The starting design is a 69-residue minibinder that lays two helices against a polyketide cyclase from Microbacteriaceae. Its structures and outcomes here are all computer predictions of binding, with nothing measured at the bench.

Target sequence: MSTTSSSTASAHGVARSGLEATWDVSTPLTPVGFYPRSGLLPAVVEVRDQTGAWDAPGQTRQLMLSDGGSVVEHTVLVDRPGRFVYELSDFQKLFGVLVSSARAEWEYSEVPGGTRIDWTYTFFARPRAGLVLRGIVSLLWGPYMRRVLPGIIAEVERQDPAHRR

Starting design: SEEEREELEEKAEILKEDIEELEEILADYEEELEAKGGDSDKIKDNIKNVKFFLSQYRKMLAKVEAKLQ

Predicted starting complex, target first:
């Protein structure tokens, strides 16, 4: 039986906005401007060829990165307002050597004071890249997610008329 | 602090293991390129990317080890 190594990182936070408002702002939000360059991790600088409003399964797009590489995203599950799952493929540059694919999930739940977001990323390693992938995910990607998510939450709250005061 | 030192030691071990794996991956690509007589732009690009990551990981390890001394 073939065994594929995988590595997972997560982040969580609470937006002071309702469940549907949080979903509706965060799921279609452009990654441009919210995924900056961080050390070895390139910024997302452009979205190309998006098929649809990012609101249904089976939509695709290409993310262009500041290192000259790219990655393809596609939506898998769009269960508004609770679960949003997408997958990543065709990584280029360094990630292209190490990663065969990735899967990410946003889970939304009501909590006192707003909406909790749980964001999980699982990367699947190419053969013989499992240890390096584990290091990247634990040392680089996990901390990166925890810096990115607050910025997305801030934008959710900024767009909410109830918080414009 | 003792917790900060333990975290740095764990990071150093991860970096060392990753460097070893990257060196093995690099050697495999270099062997594959030689077997093709140097005639593969894809393998050359893979080698370039692995070498870049090795350079960065070695720099990170050096910084971590300096903090442990």
């Amino acid at each position: 039986m073939s065994t594929t190594s995988s590595s997972t990182a997560s982040a969580h936070g609470v937006a002071r906005s309702g469940l549907e408002a949080t979903w509706d702002v965060s799921t279609p939000l452009t990654p441009v401007g919210f995924y900056p360059r961080s050390g070895l991790l390139p910024a997302v600088v452009e979205v190309r060829d998006q098929t649809g409003a990012w609101d249904a399964p089976g939509q695709t797009r290409q993310l262009m990165l500041s290192d000259g590489g790219s990655v393809v995203e596609h939506t898998v599950l769009v269960d508004r307002p609770g679960r949003f799952v997408y997958e990543l493929s065709d990584f280029q540059k360094l990630f292209g050597v190490l990663v065969s694919s990735a899967r990410a999930e946003w889970e939304y739940s009501e909590v006192p004071g707003g909406t909790r977001i749980d964001w999980t990323y699982t990367f699947f390693a190419r053969p013989r890249a499992g240890l390096v992938l584990r290091g990247i995910v634990s040392l680089l990607w996990g901390p990166y997610m925890r810096r990115v998510l607050p910025g997305i939450i801030a934008e959710v709250e900024r767009q909410d008329p109830a918080h414009r005061r | 602090s003792e917790e900060e030192r333990e975290e740095l030691e764990e990071k150093a071990e991860i970096l060392k293991e990753d460097i070893e794996e990257l060196e093995e991956i690099l050697a495999d690509y270099e062997e594959e390129l030689e077997a093709k007589g140097g005639d593969s732009d894809k393998i050359k690009d893979n080698i370039k990317n692995v070498k870049f990551f090795l350079s960065q990981y070695r720099k990170m390890l050096a910084k971590v080890e300096a903090k442990l001394q």

The binder's first helix runs along a largely hydrophobic stretch of the target. Its Lys11, Ile14 and Leu15 gather around target Leu139, Asp18 and Leu22 meet Val132, and Ile25 meets Ala129. Binder Glu21 hydrogen bonds to the backbone of Leu131 and Val132, while Glu17 and Asp28 form salt bridges with target Arg134 and Arg128. On the second helix, Asn46 and Val50 lie against target Val97, and Phe53 reaches Leu40, Leu94, Val132 and Ile136. Every swap is made in the binder, and each mutant is compared with the working design, the best so far.

The first mutant combines D18A, D45E and F52Y. Asp18 rests on target Val132, Asp45 has no stable partner, and Phe52 grazes target Leu40. The trio is expected to enhance affinity and becomes the working design. Ala18 keeps the Val132 contact, Glu45 brushes target Lys93, and Tyr52 settles against Leu40 and Leu94. Binder Tyr57 also gains a hydrogen bond to the Val132 backbone. Removing a charge from beside a hydrophobic residue plausibly helps, as may the better-seated ring, but their shares cannot be separated.

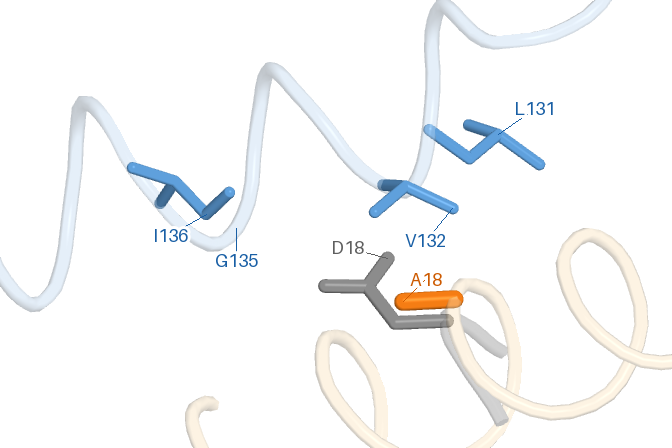
D18A near target Leu131, Val132, Gly135 and Ile136, with the old side chain in gray, the new one in orange and target residues in blue. Throughout, dashed lines are the polar contacts of just the one model drawn; the discussion ignores those that don't recur across predictions.

Next come I25M and N49D. Ile25 touches target Ala129, while Asn49 lies against Leu94 and Val97 and hydrogen bonds to the Lys93 backbone. This pair is expected to enhance affinity greatly, and both swaps are kept. Met25 stays on Ala129, and Asp49 bonds to the backbone of Leu94 instead. Flexible methionine may fit better than branched isoleucine, or the shifted bond may matter, though such similar contacts hardly explain so large a gain.

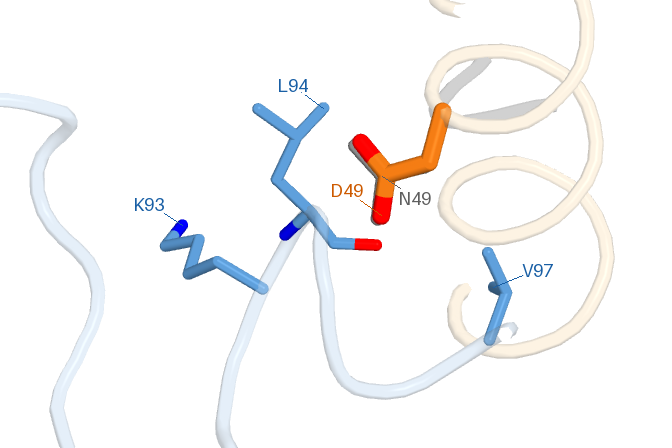
N49D beside target Lys93, Leu94 and Val97.

In A18V, Q56F and Y57M, the outgoing Ala18 touches target Val132, Gln56 touches Leu40, and Tyr57 lies on Val132 and Ile136, bonding to both backbones. The mutant is expected to reduce affinity and is set aside. Val18 retains its partner and Phe56 spreads over target Gly39, Leu40 and Leu140, but Met57 makes only glancing contacts. Binder Glu21 also loses part of its hold on target residues 128 to 130. The added hydrophobic contact apparently fails to cover these losses.

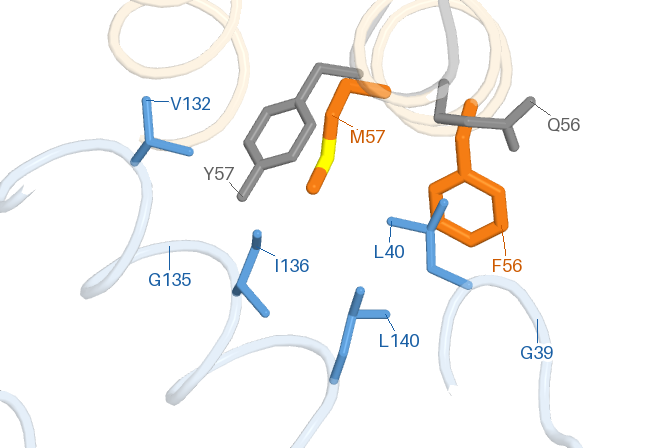
Y57M and Q56F with target Gly39, Leu40, Val132, Ile136 and Leu140.

K11W and E45W put tryptophans in place of Lys11, which leans on target Leu139, and Glu45, which skims Lys93. A large reduction in affinity is expected. Trp11 reaches Gly135 and Ser138 as well as Leu139, but binder Leu15 loses Leu139, and Trp45 gains nothing. One ring may crowd its neighbour while the other sits mostly exposed to water.

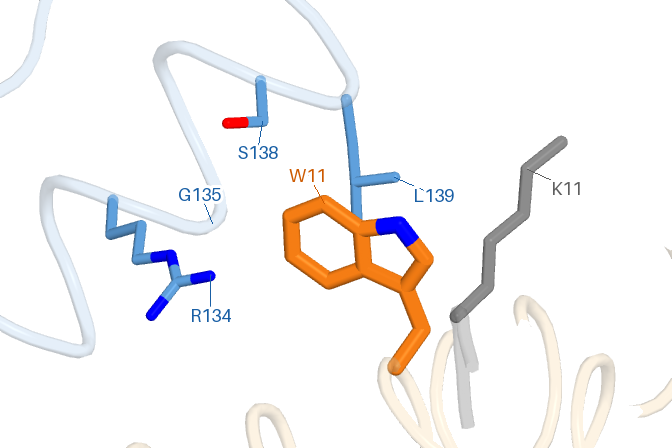
K11W alongside target Arg134, Gly135, Ser138 and Leu139.

I14V trims a side chain touching target Leu139, and Y29W enlarges one at the fringe of Val97. Together they are expected to reduce affinity sharply. Val14 still meets Leu139, and Trp29 now rests on Val97, but binder Asn46 and Phe53 both lose that valine. The tryptophan may win its contact by displacing more useful ones.

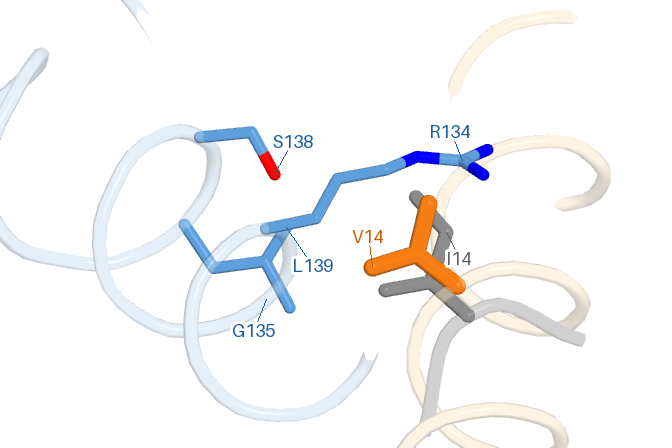
I14V near target Arg134, Gly135, Ser138 and Leu139.

The following mutant pairs A18V with F53Y. Ala18 sits on target Val132, and Phe53 is now nestled among Leu40, Leu94, Phe95, Val97, Leu98 and Ile136. Affinity is expected to fall steeply. The complex cannot be placed reliably, so there are no new contacts to read. A hydroxyl in that hydrophobic pocket could be costly, as could a branched valine in the helix.

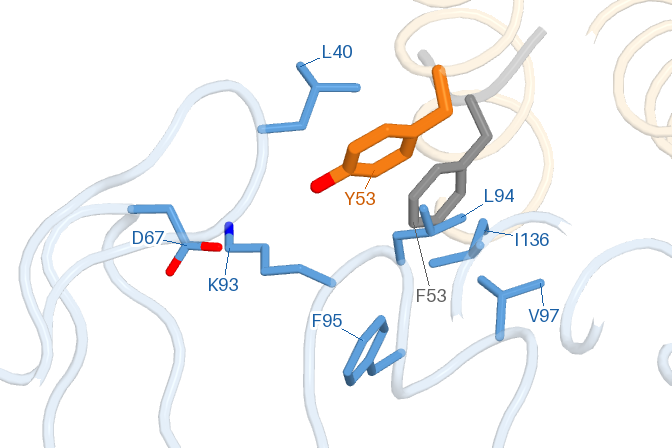
F53Y with target residues including Leu40, Leu94, Phe95, Val97 and Ile136.

Q56G and Y57H replace Gln56, which touches target Leu40, and Tyr57, with its backbone bonds to Val132 and Ile136. These swaps are expected to enhance affinity, so they join the working design. Gly56 scarcely reaches Leu40, and His57 rests on Ile136 without the hydrogen bonds. Meanwhile binder Tyr52 regains Leu40 in place of Phe53, and Met60 finds target Leu140. Smaller side chains may let this end of the helix settle, and Tyr57's bonds appear dispensable.

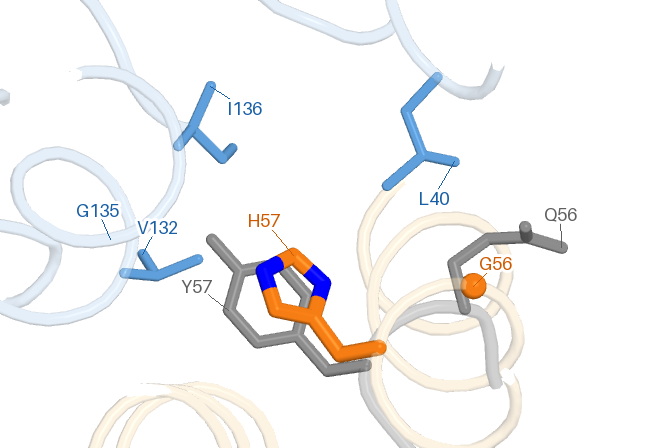
Y57H and Q56G near target Leu40, Val132, Gly135 and Ile136.

E21M, N46E and Y52W alter both helices. Glu21 lies along target Arg128, Ala129 and Leu131 and bonds to the backbone of Gly130, Leu131 and Val132. Asn46 touches Val97, and Tyr52 touches Leu40 and Leu94. The combination is expected to reduce affinity severely. Glu46 and Trp52 keep the old partners, but Met21 touches only Val132, and binder Met25 loses a contact with target Leu98. The lost hydrogen bonds are the likeliest cause. Backbone NH groups at the start of a helix, as here in the target, lack partners within the helix, and a carboxylate caps them well.

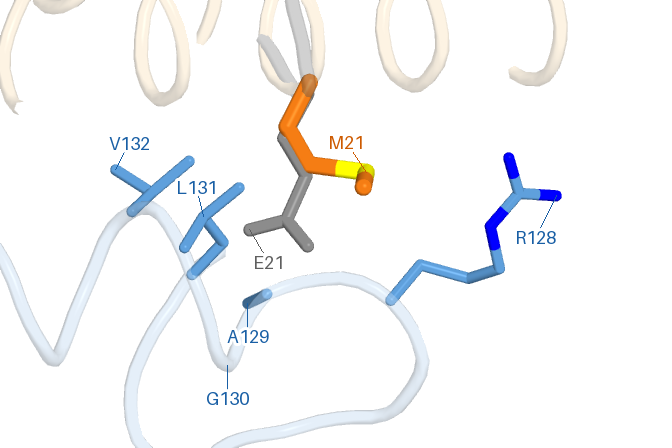
E21M beside target Arg128, Ala129, Gly130, Leu131 and Val132.

K48S changes a lysine with no lasting target contact, and D49F replaces the aspartate that touches Leu94 and Val97 and bonds to the Leu94 backbone. Affinity is expected to stay about the same, and the working design stands. Ser48 remains uninvolved, Phe49 lies across target Lys93, Leu94 and Val97, and binder Glu45 forms a salt bridge with Lys93. These gains may offset the missing hydrogen bond.

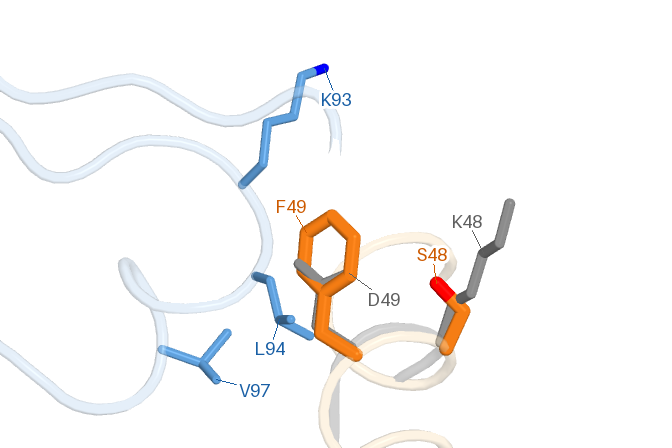
D49F and K48S with target Lys93, Leu94 and Val97.

E21R and D49R reverse the charges of Glu21, the cap on the target helix, and Asp49, the partner of the Leu94 backbone. This is expected to reduce affinity. Arg21 bonds to the Arg128 backbone but gives up the cap. Arg49 bonds to the Lys93 backbone while bringing its positive charge near that lysine's. Both lost capping and repulsion could contribute.

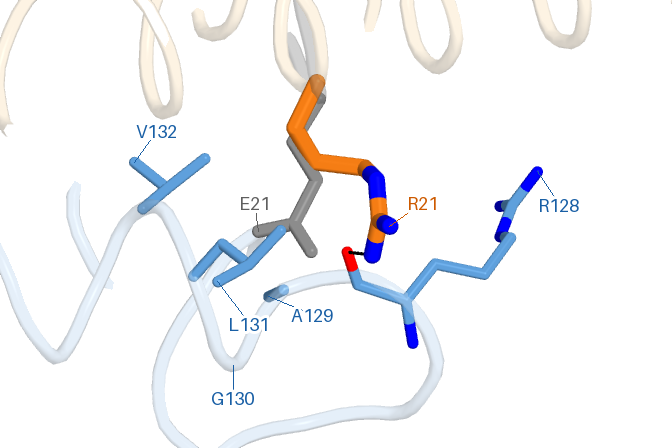
E21R next to target Arg128, Ala129, Gly130, Leu131 and Val132.

With E21Y and L22M, the capping glutamate changes along with Leu22, which rests on target Val132. The mutant is expected to reduce affinity considerably. Both new residues touch Val132, and Tyr21 bonds to the Arg128 backbone, but the cap is gone. Binder Met25 also leaves Ala129, and Phe53 leaves Val97. A bond to Arg128 again seems a poor substitute for capping.

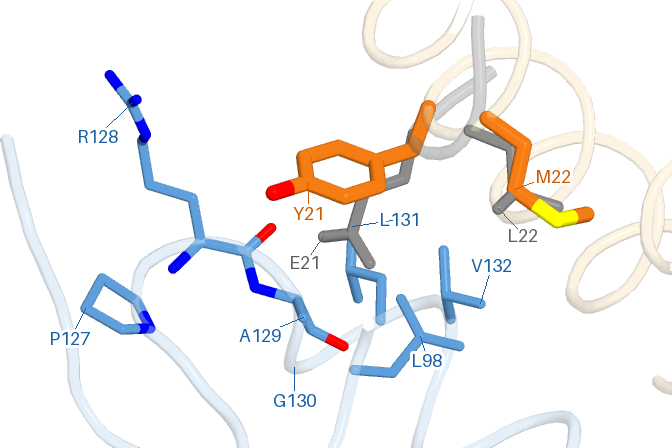
E21Y and L22M with target Leu98 and the stretch from Pro127 to Val132.

I14F and N46Y introduce rings where Ile14 meets target Leu139 and Asn46 meets Val97. A marked drop in affinity is expected. Tyr46 stays on Val97, while Phe14 leaves Leu139 for Arg134 and Gly135. Since the mutant carrying valine at 14 also fared badly, isoleucine may be the right size there, although neither swap was tested alone.

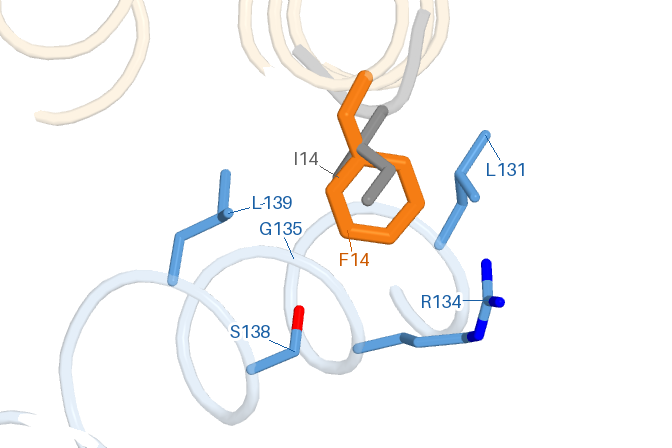
I14F near target Leu131, Arg134, Gly135, Ser138 and Leu139.

L22F enlarges the leucine on target Val132, and V50G removes a side chain that just reaches Val97. The pair is expected to reduce affinity strongly. Phe22 keeps Val132, but Gly50 has no stable contact, binder Asp49 loses its hold on Leu94, and Phe53 loses Val97. Glycine may loosen the middle of the second helix, or the new ring may push it aside.

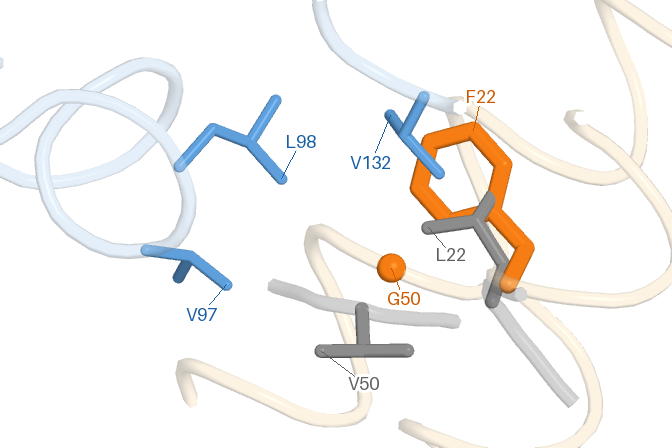
L22F and V50G with target Val97, Leu98 and Val132.

M25Y and H57I act on Met25, which spans target Leu98 and Ala129, and His57, which lies on Ile136. Here the expected reduction in affinity is large, and no dependable binding arrangement emerges. A rigid tyrosine might not fit where methionine does, but there are no trustworthy contacts to test that idea.

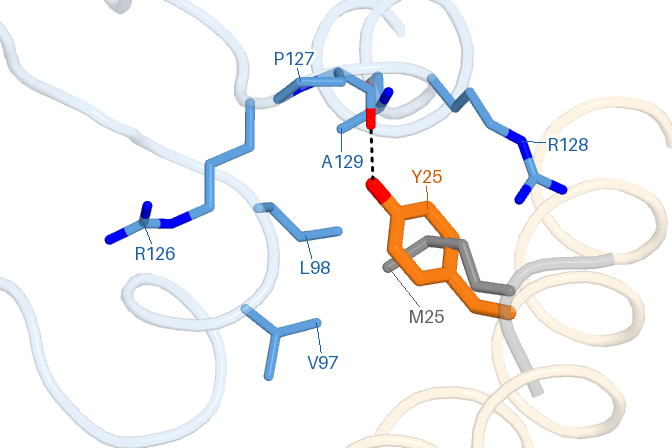
M25Y near target Val97, Leu98, Arg128 and Ala129.

E21G removes the capping side chain, while F53Y adds a hydroxyl to the ring among target Leu94, Phe95, Val97, Leu98 and Ile136. These swaps are expected to reduce affinity. Tyr53 keeps all those partners and bonds to the Phe95 backbone, so the pocket can accommodate it in this model. Gly21 only brushes Val132, and binder Ala18 loses that residue. The missing cap could explain the decline, leaving tyrosine's own effect uncertain.

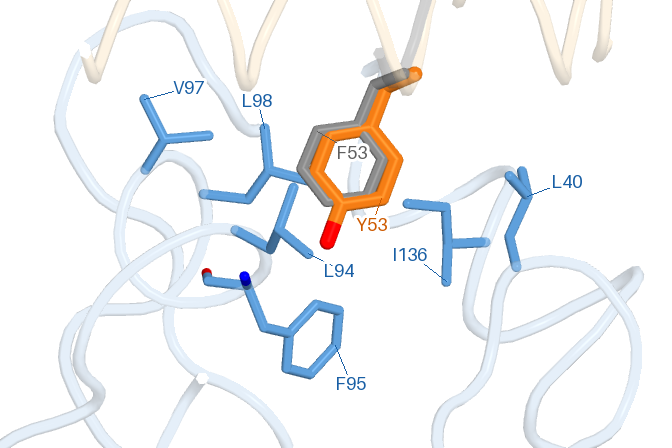
F53Y among target Leu40, Leu94, Phe95, Val97, Leu98 and Ile136.

L22A, V50L and H57N change the residues that touch target Val132, graze Val97 and rest on Ile136, respectively. The mutant is expected to reduce affinity. Leu50 meets Val97 more fully, but Ala22 almost loses Val132, and Asn57 leaves Ile136 to skim Leu40. Binder Ala18, Asp49 and Tyr52 also shed contacts. Thinner coverage of the hydrophobic surface probably outweighs the gain at Val97.

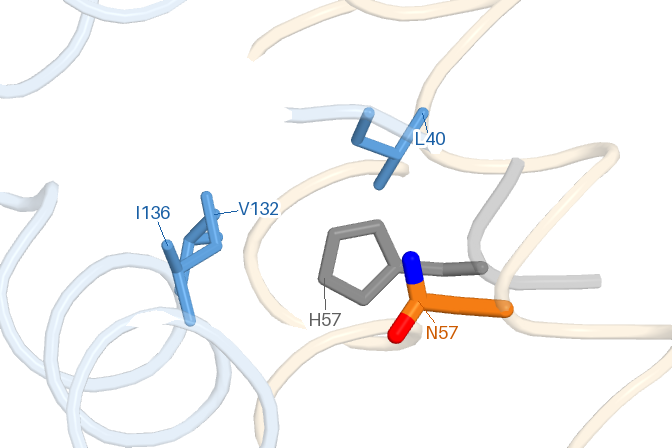
H57N near target Leu40, Val132 and Ile136.

The best design overall therefore carries D18A, I25M, D45E, N49D, F52Y, Q56G and Y57H. It is expected to enhance affinity greatly over the start, and its interface is predicted with confidence.

Final design: SEEEREELEEKAEILKEAIEELEEMLADYEEELEAKGGDSDKIKENIKDVKYFLSGHRKMLAKVEAKLQ

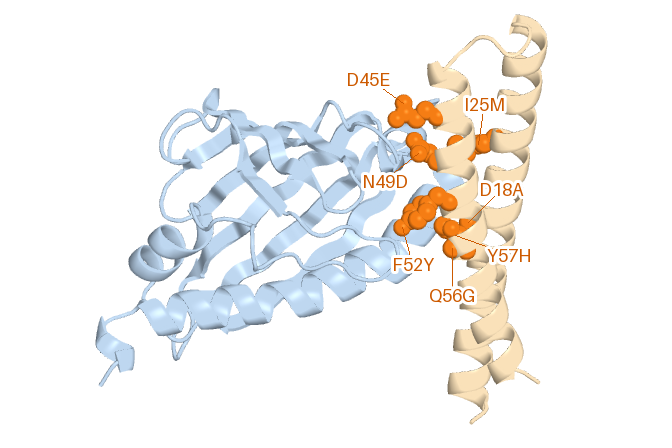
The final complex, with the target in pale blue, the binder in pale orange and side chains that differ from the start as orange spheres.

For this target, the predictions favor a close hydrophobic fit anchored by a helix cap, bearing in mind that every swap was tested in company. The most consistent signal is glutamate at binder position 21, bonding to the backbone of target Gly130 to Val132, since every mutant replacing it is predicted to bind less well. Along the same helix, the favored residues are Lys11, Ile14 and Leu15 around target Leu139, a small Ala18 and a medium-sized Leu22 on Val132, flexible Met25 by Leu98 and Ala129, and acidic Asp28 opposite Arg128.

On the second helix, the predictions favor Phe53 in the target's hydrophobic pocket, Tyr52 on Leu40 and Leu94, and Asn46 on Val97. Gly56 with His57 suits the end where Met60 reaches target Leu140. Position 49 appears to accept aspartate or phenylalanine, whereas a positive charge beside target Lys93 looks unhelpful. The predictions argue against losing the cap, putting glycine at 50, or forcing large rings into binder positions 11, 14, 22, 25 and 29, where any new contact may come at a neighbour's expense.